Reading replacements in a nanobody against a Fur family regulator

The target is a Fur family transcriptional regulator (ferric uptake regulator) from Lishizhenia, and the binder is a nanobody. Residues are numbered sequentially along each chain shown.

Target sequence: MQHCCKFMDIFSKKNIRPTTFRKEIVSIFEAKDHAITTKEIEEALGKHDRITLYRTLKLFIENGVIHEITLPNEEKTYALCEEECADGEHQHEHLHFKCEVCERIYCIELPQAPQFDLKNFIVKSMEINLRGICDHCN
Starting nanobody: EVQLVESGGGLVQTGGSLRLSCTASGSPLYRGYMGWYRQVPGTQYELVAGIRRYRGLKYEDSVKGRFTISRDNAKNTLYLQMNSLKPEDTGMYYCAGSESLLEDESWGQGTQVTVSS

The predicted pose of the binder on its target:
């Protein structure tokens, strides 16, 4: 029985043609443990074509490499997506945590989804946003 | 390239426990993505549990609350504690991971877990 090769590098997995620029963008995201803004990406890149950057971010969002995080009264940020090996029907719950000290936004996977007793309501999705003090600032 | 060796599989009765180990060589585990995958005969591979780069543990729904993934960076070893085992947990369990999304994942040869009724 041959082992499946579907756990290839991110570009092969997402059917995206690798380029030096696209690799650099992934590396910038991998170096951070928190969500980052377009400005932070530009600062890490230095010299770059802004149109090419925005097209790359759009491509990565559309193909599930990164996702956009929009919290109330906060600037848009981006973070790497979680990867799935198999097509699961279950939604995985995660939360966005805003640290009020360092102002970073973290994506945190929950070990178990919160459960609610909502009579006659059908919950189809859940987004959890928290504010507080992160582990680095505590 | 990371080389991965799994151990700790075996035969256990329903309700029992096993602890799987995955020792890496060639590169440190703590800088990358690591996970446990399983394959029940006649099915596709599924992620059982994973440790993401910096934060966040991920568990397949059917194992939440029963399985615990952990990592010992000093021993370069990834663990899967499996409690309250059920016959449907039977399968070949593989450790897999990489240092970067830009690299292919390395896989171990697997360790068999068999849960008898």

Every structure here is a computed model, and whether a replacement strengthens, weakens or preserves binding was also judged by computation, not measured.

Round 1. If you can, please tell me: with R53Y, L102E and D104R made together in the starting design, does the binder become less sticky toward the target?
Prediction: Yes, far less sticky; the starting design remains the current lead. Arg53 sits in the second binding loop (CDR2), where its side chain hydrogen-bonds to the backbone of the target's Glu30. Leu102 and Asp104 are in the third loop (CDR3): Leu102 nestles against the target's Phe11, Lys23 and Val26, while Asp104 touches Met8 and bonds to the backbone of Asp9. The variant has no reliable modelled pose, so its new contacts can't be read. One inference is that a charged Glu102 suits greasy Phe11 and Val26 poorly, but the three effects can't be separated.

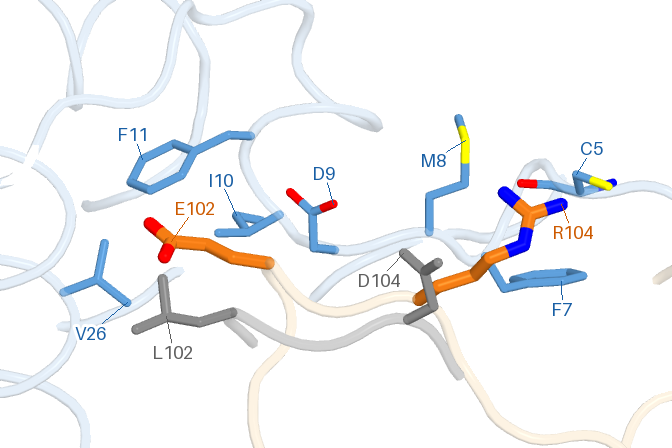
Close-up of L102E and D104R laid onto the earlier design's pose, with old side chains gray, new ones orange and the target's Cys5, Phe7, Met8, Asp9, Ile10, Phe11 and Val26 blue. Dashes in these pictures mark polar contacts in a single prediction; only those that persist from model to model count as bonds in the text.

Round 2. Classify the variant carrying L57Y and K58T, both in CDR2, as affinity-enhancing, affinity-reducing or neutral toward the target.
Prediction: Neutral, so the current lead stays. Leu57 only grazes the target's Glu109 and Leu110, and Tyr57 does little more at Glu109. Lys58 forms a salt bridge with the target's Glu84, which the shorter, uncharged Thr58 gives up without a steady replacement. The contacts don't explain why that loss costs so little in the prediction.

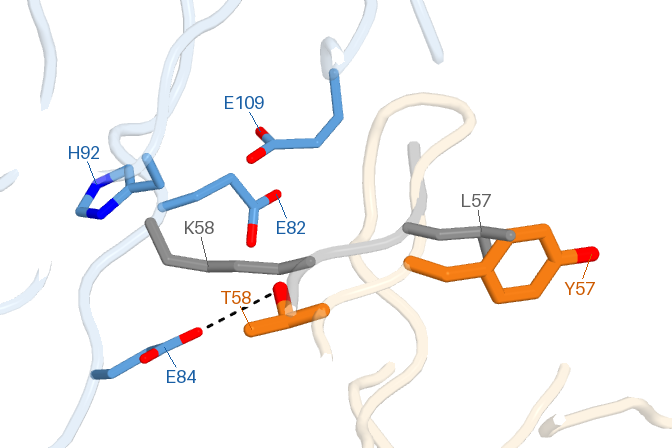
Close-up of L57Y and K58T with the target's Glu82, Glu84, His92 and Glu109.

Round 3. Would L101F, L102R and D104E, all in CDR3, leave the binder binding the target any differently from the current lead?
Prediction: Yes, far more weakly, and the lead is unchanged. Leu101 pairs backbone to backbone with the target's Ile10 and lies against Ile10, Val26, Glu30 and Leu80; Leu102 fills its place by Phe11, Lys23 and Val26. The variant's pose is again too uncertain to read. Arg102 would bring positive charge close to Lys23, a plausible problem, though the blame can't be divided among the three.

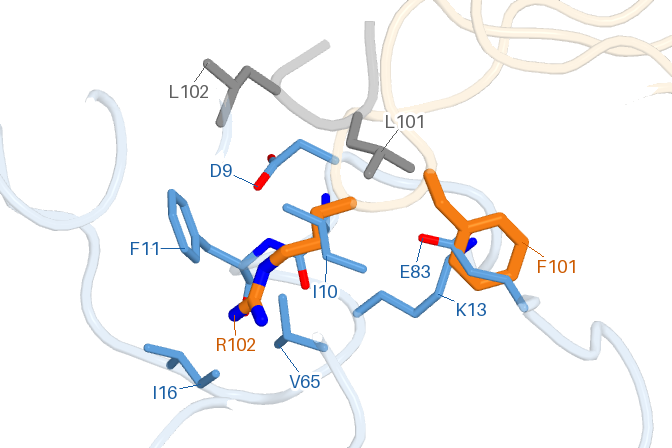
Close-up of L101F and L102R laid onto the earlier design's pose, with the target's Asp9, Ile10, Phe11, Lys13, Ile16, Val65 and Glu83.

Round 4. Claim: the variant with Y54H in CDR2 and S98R in CDR3 is a better binder than the current lead. Agree or disagree?
Prediction: Agree, it is expected to bind better, and it becomes the current lead. Tyr54 rests on the target's Lys32 and Asp33; His54 keeps that and adds side-chain hydrogen bonds to the backbone of Glu30 and Lys32. Ser98 has no steady contact, whereas Arg98 bonds to the backbone of Met8 and forms a salt bridge with Glu83. Binder Tyr33 also gains a hydrogen bond to Glu30, while Leu101 loses Val26. The added polar contacts may explain the gain, but the two replacements aren't separated.

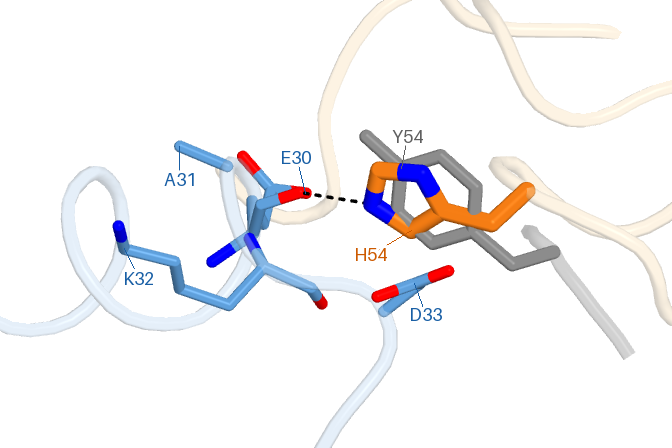
Close-up of Y54H with the target's Glu30, Ala31, Lys32 and Asp33.

Round 5. If you can, please tell me: with P28N in the first loop (CDR1), R52K in CDR2 and L101I in CDR3, does the binder become less sticky toward the target?
Prediction: No, it becomes stickier, and this variant is the new current lead. Residue 28 has no steady contact before or after. Arg52 bridges to the target's Glu82; Lys52 reaches both Glu82 and Glu109. Ile101 keeps the backbone pairing with Ile10 and regains contact with Val26. Against this, Arg53 loses its contacts with Glu30. A second acidic partner for Lys52 is one plausible source of the gain, shared in some unknown proportion with Ile101.

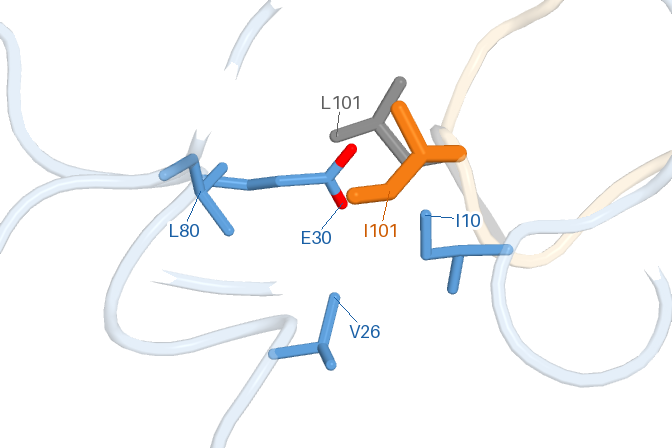
Close-up of L101I with the target's Ile10, Val26, Glu30 and Leu80.

Round 6. Classify the variant with H54Y and K58R in CDR2 and L102E in CDR3 as affinity-enhancing, affinity-reducing or neutral.
Prediction: Strongly affinity-reducing; the lead stays. His54 currently bonds to the backbone of the target's Glu30 and covers Lys32 and Asp33, Lys58 lies against Glu109, and Leu102 holds its greasy spot. No trustworthy pose emerges for the variant. Tyr54 was present in the starting design and Arg58 keeps the positive charge, so Glu102 is the likelier culprit, though only by inference.

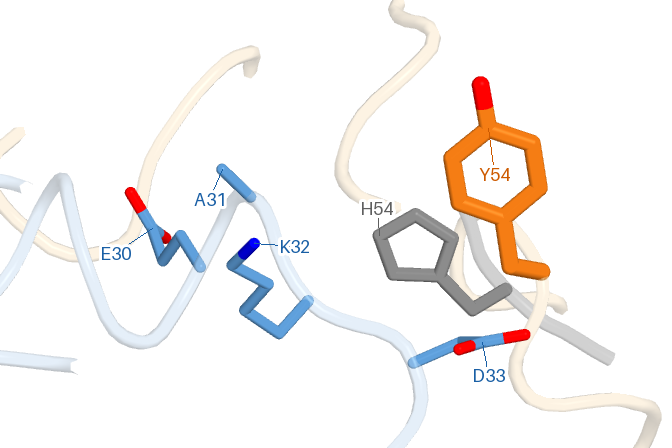
Close-up of H54Y laid onto the earlier design's pose, with the target's Glu30, Ala31, Lys32 and Asp33.

Round 7. Would H54K in CDR2 and I101K in CDR3 leave the binder binding the target any differently from the current lead?
Prediction: Yes, more weakly, so the lead is kept. Lys54 loses the bond to Glu30's backbone and merely brushes Asp33. Lys101 keeps the backbone pairing with Ile10 and gains a salt bridge with Glu83, but gives up Val26 and Glu30 packing. Binder Tyr37 also loses Phe7. Lys54 sits near the target's Lys32, so like charges may contribute.

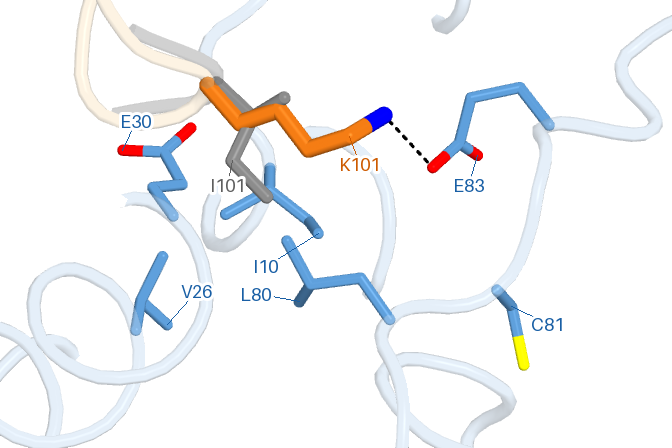
Close-up of I101K with the target's Ile10, Val26, Glu30, Leu80, Cys81 and Glu83.

Round 8. Claim: the variant with H54G in CDR2 and D104E in CDR3 is a better binder than the current lead. Agree or disagree?
Prediction: Disagree; it is modelled as binding worse, and the lead stands. Gly54, with no side chain, drops every steady contact His54 made. Glu104 loses the hydrogen bond to Asp9's backbone yet keeps its negative charge close to that acidic residue. Either loss could matter, and the pair can't be untangled.

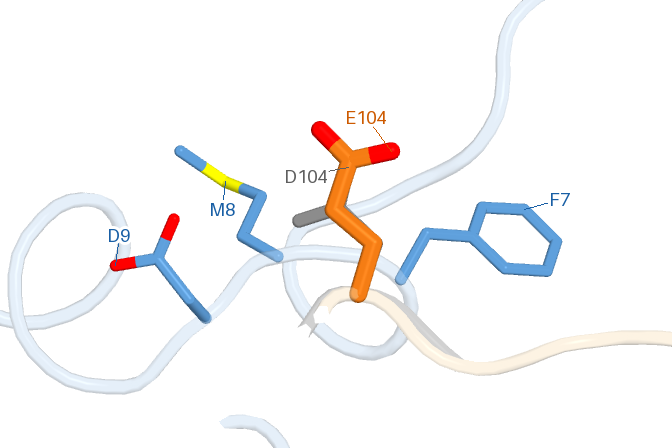
Close-up of D104E with the target's Phe7, Met8 and Asp9.

Round 9. If you can, please tell me: with I101L, E103F and E105D, all in CDR3, does the binder become less sticky toward the target?
Prediction: No, about equally sticky; the lead is retained. Leu101 keeps the pairing with Ile10 but loses Val26. Residue 103 grazes the target's Met8 and Asp9 either way. Asp105 preserves the backbone pairing with Phe7 and now also packs against it, while Arg98 gains a bond to Lys6's backbone. Small gains and losses may cancel.

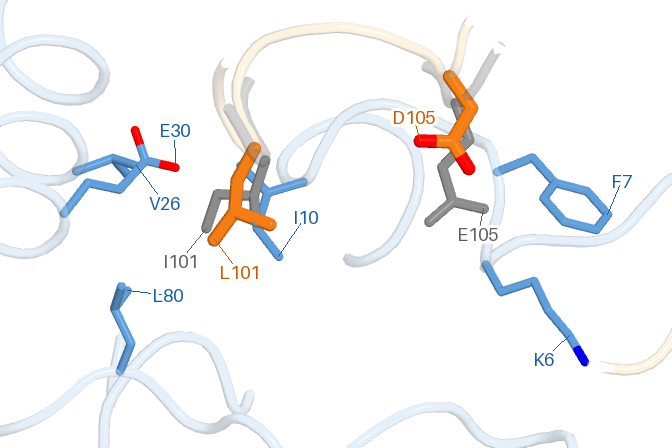
Close-up of I101L and E105D with the target's Lys6, Phe7, Ile10, Val26, Glu30 and Leu80.

Round 10. Classify the variant with R98H and S100G, both in CDR3, as affinity-enhancing, affinity-reducing or neutral.
Prediction: Strongly affinity-reducing, leaving the lead in place. Arg98 bonds to the backbone of the target's Met8, and Ser100 to Glu30. The variant's pose can't be trusted. Glycine has no side chain with which to keep Ser100's bond, a likely cost, but His98 changes at the same time.

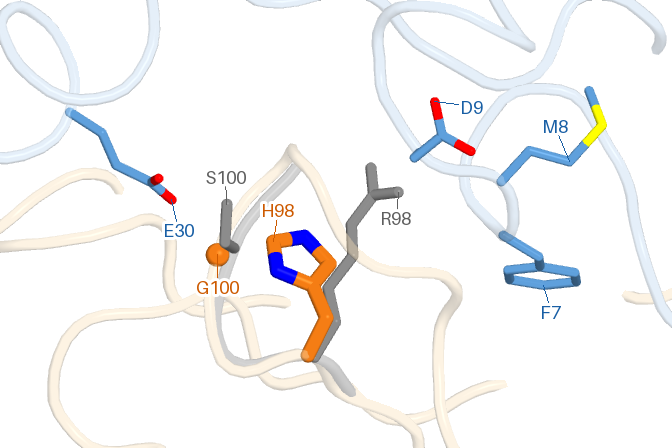
Close-up of R98H and S100G with the target's Phe7, Met8, Asp9 and Glu30.

Round 11. Would R53Y and K58L, both in CDR2, leave the binder binding the target any differently from the current lead?
Prediction: Yes, more weakly; the lead doesn't change. Tyr53 actually gains packing on the target's Glu30, where Arg53 was only grazing. Leu58 loses most of Lys58's contact with Glu109, and binder Tyr45 loses Phe7. An uncharged Leu58 beside acidic Glu109 may hurt, although uncharged Thr58 came out level in round 2.

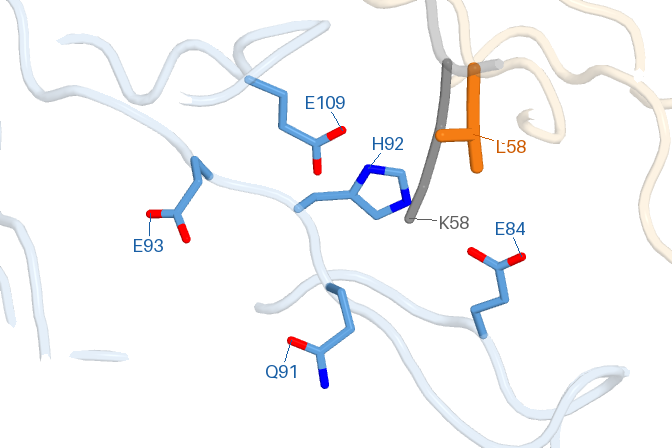
Close-up of K58L with the target's Glu84, Gln91, His92, Glu93 and Glu109.

Round 12. Claim: the variant with D104I and E105S, both in CDR3, is a better binder than the current lead. Agree or disagree?
Prediction: Disagree; it's about equal, and the lead stays. Ile104 gives up the bond to Asp9's backbone, and Ser105 loses the backbone pairing with Phe7. Binder Tyr94 gains contact with Met1. Removing Asp104's negative charge from beside Asp9 may offset part of the loss.

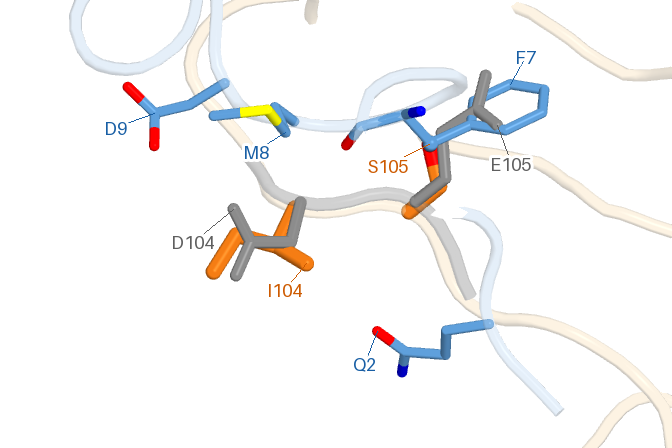
Close-up of D104I and E105S with the target's Gln2, Phe7, Met8 and Asp9.

Round 13. If you can, please tell me: with G56S and L57I in CDR2 and I101L in CDR3, does the binder become less sticky toward the target?
Prediction: Yes, less sticky, and the lead holds. Ser56 gains a hydrogen bond to the target's Glu82, residue 57 has no steady contact either way, and Leu101 loses only Val26. These contacts don't account for the drop, especially as I101L was part of a level result in round 9.

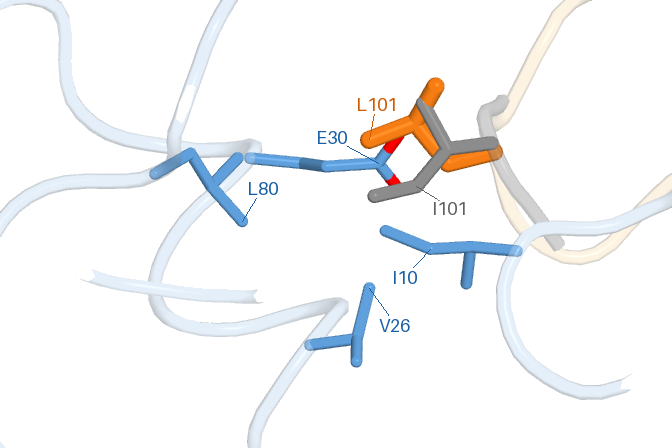
Close-up of I101L, from the variant that also carries G56S and L57I, with the target's Ile10, Val26, Glu30 and Leu80.

Round 14. Classify the variant with H54G in CDR2 and I101L in CDR3 as affinity-enhancing, affinity-reducing or neutral.
Prediction: Affinity-reducing; the lead remains. Gly54 again abandons Glu30's backbone, Lys32 and Asp33, and Leu101 again misses Val26. Arg53 recovers its contacts with Glu30, evidently not enough to compensate. The missing side chain at 54 is a reasonable suspect.

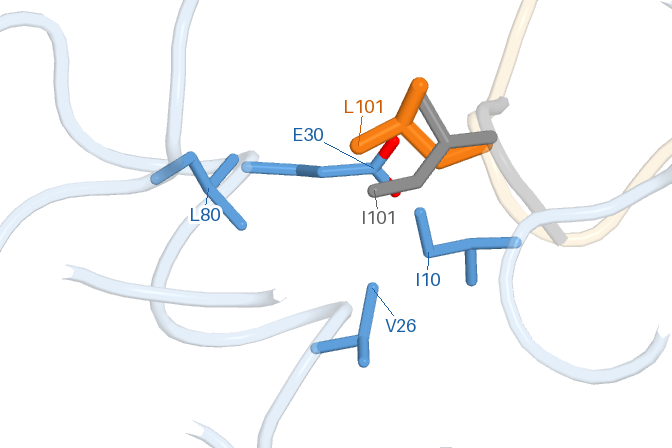
Close-up of I101L, from the variant that also carries H54G, with the target's Ile10, Val26, Glu30 and Leu80.

Round 15. Would R53F and R55P in CDR2, with S100F in CDR3, leave the binder binding the target any differently from the current lead?
Prediction: Yes, far more weakly, so the lead is untouched. Arg55 forms salt bridges with the target's Asp33 and Asp135 and lies on Tyr106; Ser100 bonds to Glu30. The variant yields no dependable pose. Uncharged Pro55 can't make those salt bridges, a probable cost, though bulky Phe100 and Phe53 arrive with it.

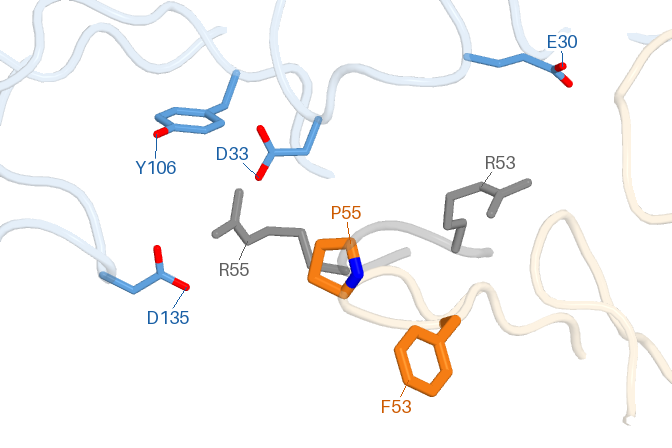
Close-up of R53F and R55P laid onto the earlier design's pose, with the target's Glu30, Asp33, Tyr106 and Asp135.

Round 16. Claim: the variant with K58N in CDR2 and S100R in CDR3 is a better binder than the current lead. Agree or disagree?
Prediction: Disagree; it is predicted to bind worse, and the lead stays. Asn58 barely reaches the target's Glu109. Arg100 gains a salt bridge with Glu30 and a bond to Ser27, but neighbouring Ile101 loses Val26 and Leu80. The much larger Arg100 may disturb that greasy contact.

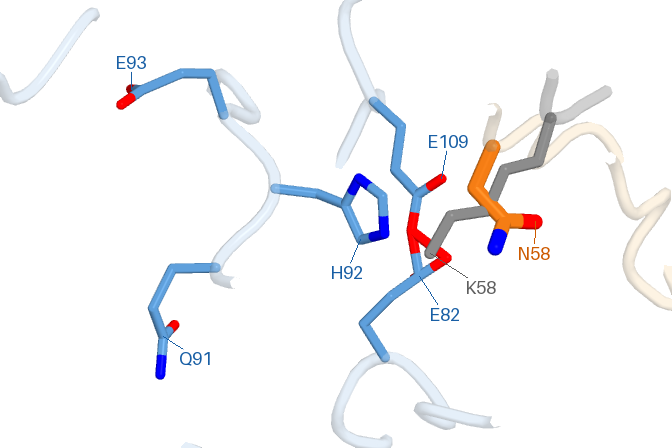
Close-up of K58N with the target's Glu82, Gln91, His92, Glu93 and Glu109.

Round 17. If you can, please tell me: with Y33N in CDR1 and E105T in CDR3, does the binder become less sticky toward the target?
Prediction: No, it becomes stickier, and this variant takes over as the current lead. Residue 33 has no steady contact before or after. Thr105 keeps the backbone pairing with the target's Phe7, adds a side-chain bond to Phe7's backbone and packs against it. Arg53 regains Glu30 and His54 gains Ala31, while Tyr45 loses Phe7 and Lys64 loses Pro111. Thr105's extra contacts are a likely contributor, but Y33N isn't isolated.

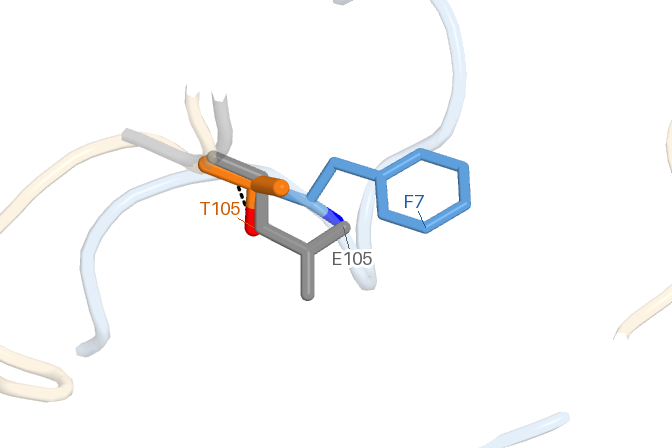
Close-up of E105T with the target's Phe7.

The last lead is the best design overall, predicted to bind far better than the start. It carries P28N, Y33N, R52K, Y54H, S98R, L101I and E105T.

Final nanobody: EVQLVESGGGLVQTGGSLRLSCTASGSNLYRGNMGWYRQVPGTQYELVAGIKRHRGLKYEDSVKGRFTISRDNAKNTLYLQMNSLKPEDTGMYYCAGRESILEDTSWGQGTQVTVSS

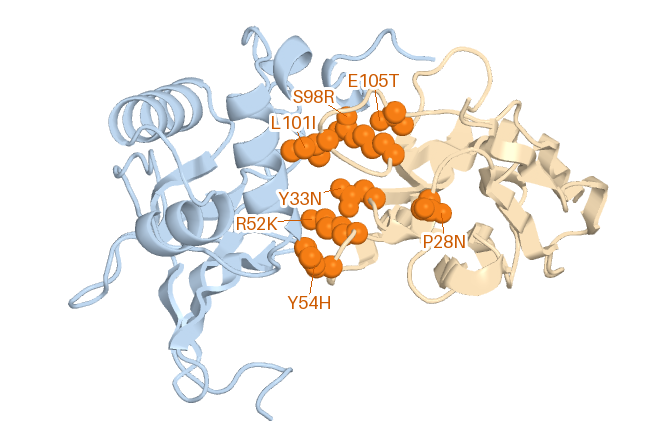
The whole final complex, with the target pale blue, the binder pale orange and the side chains that differ from the start shown as orange spheres.

What does this target want from a binder? The predictions favor a greasy centre in CDR3. Position 101 suits Ile or Leu, against the target's Ile10, Val26 and Leu80, and position 102 suits Leu, by Phe11 and Val26. Charge at 102 is best avoided: Glu and Arg appeared only in variants predicted far worse, though always in company. Around this centre, the target's acidic residues favor basic side chains: Lys52 for Glu82 and Glu109, Arg55 for Asp33 and Asp135, and, less certainly, Lys58 for Glu84 and Glu109. His54 looks well matched to the stretch from Glu30 to Asp33; Gly or Lys there accompanied weaker predictions. Small, polar Ser100 seems worth keeping, since Gly, Phe and Arg all came with losses. Arg98 and Thr105 can use their side chains to bond to the target's backbone at Met8 and Phe7. Position 104 is less clear: Asp bonds to Asp9's backbone despite the like charge, and Ile came out level alongside E105S. Because replacements were always made in groups, these remain leanings to test one at a time.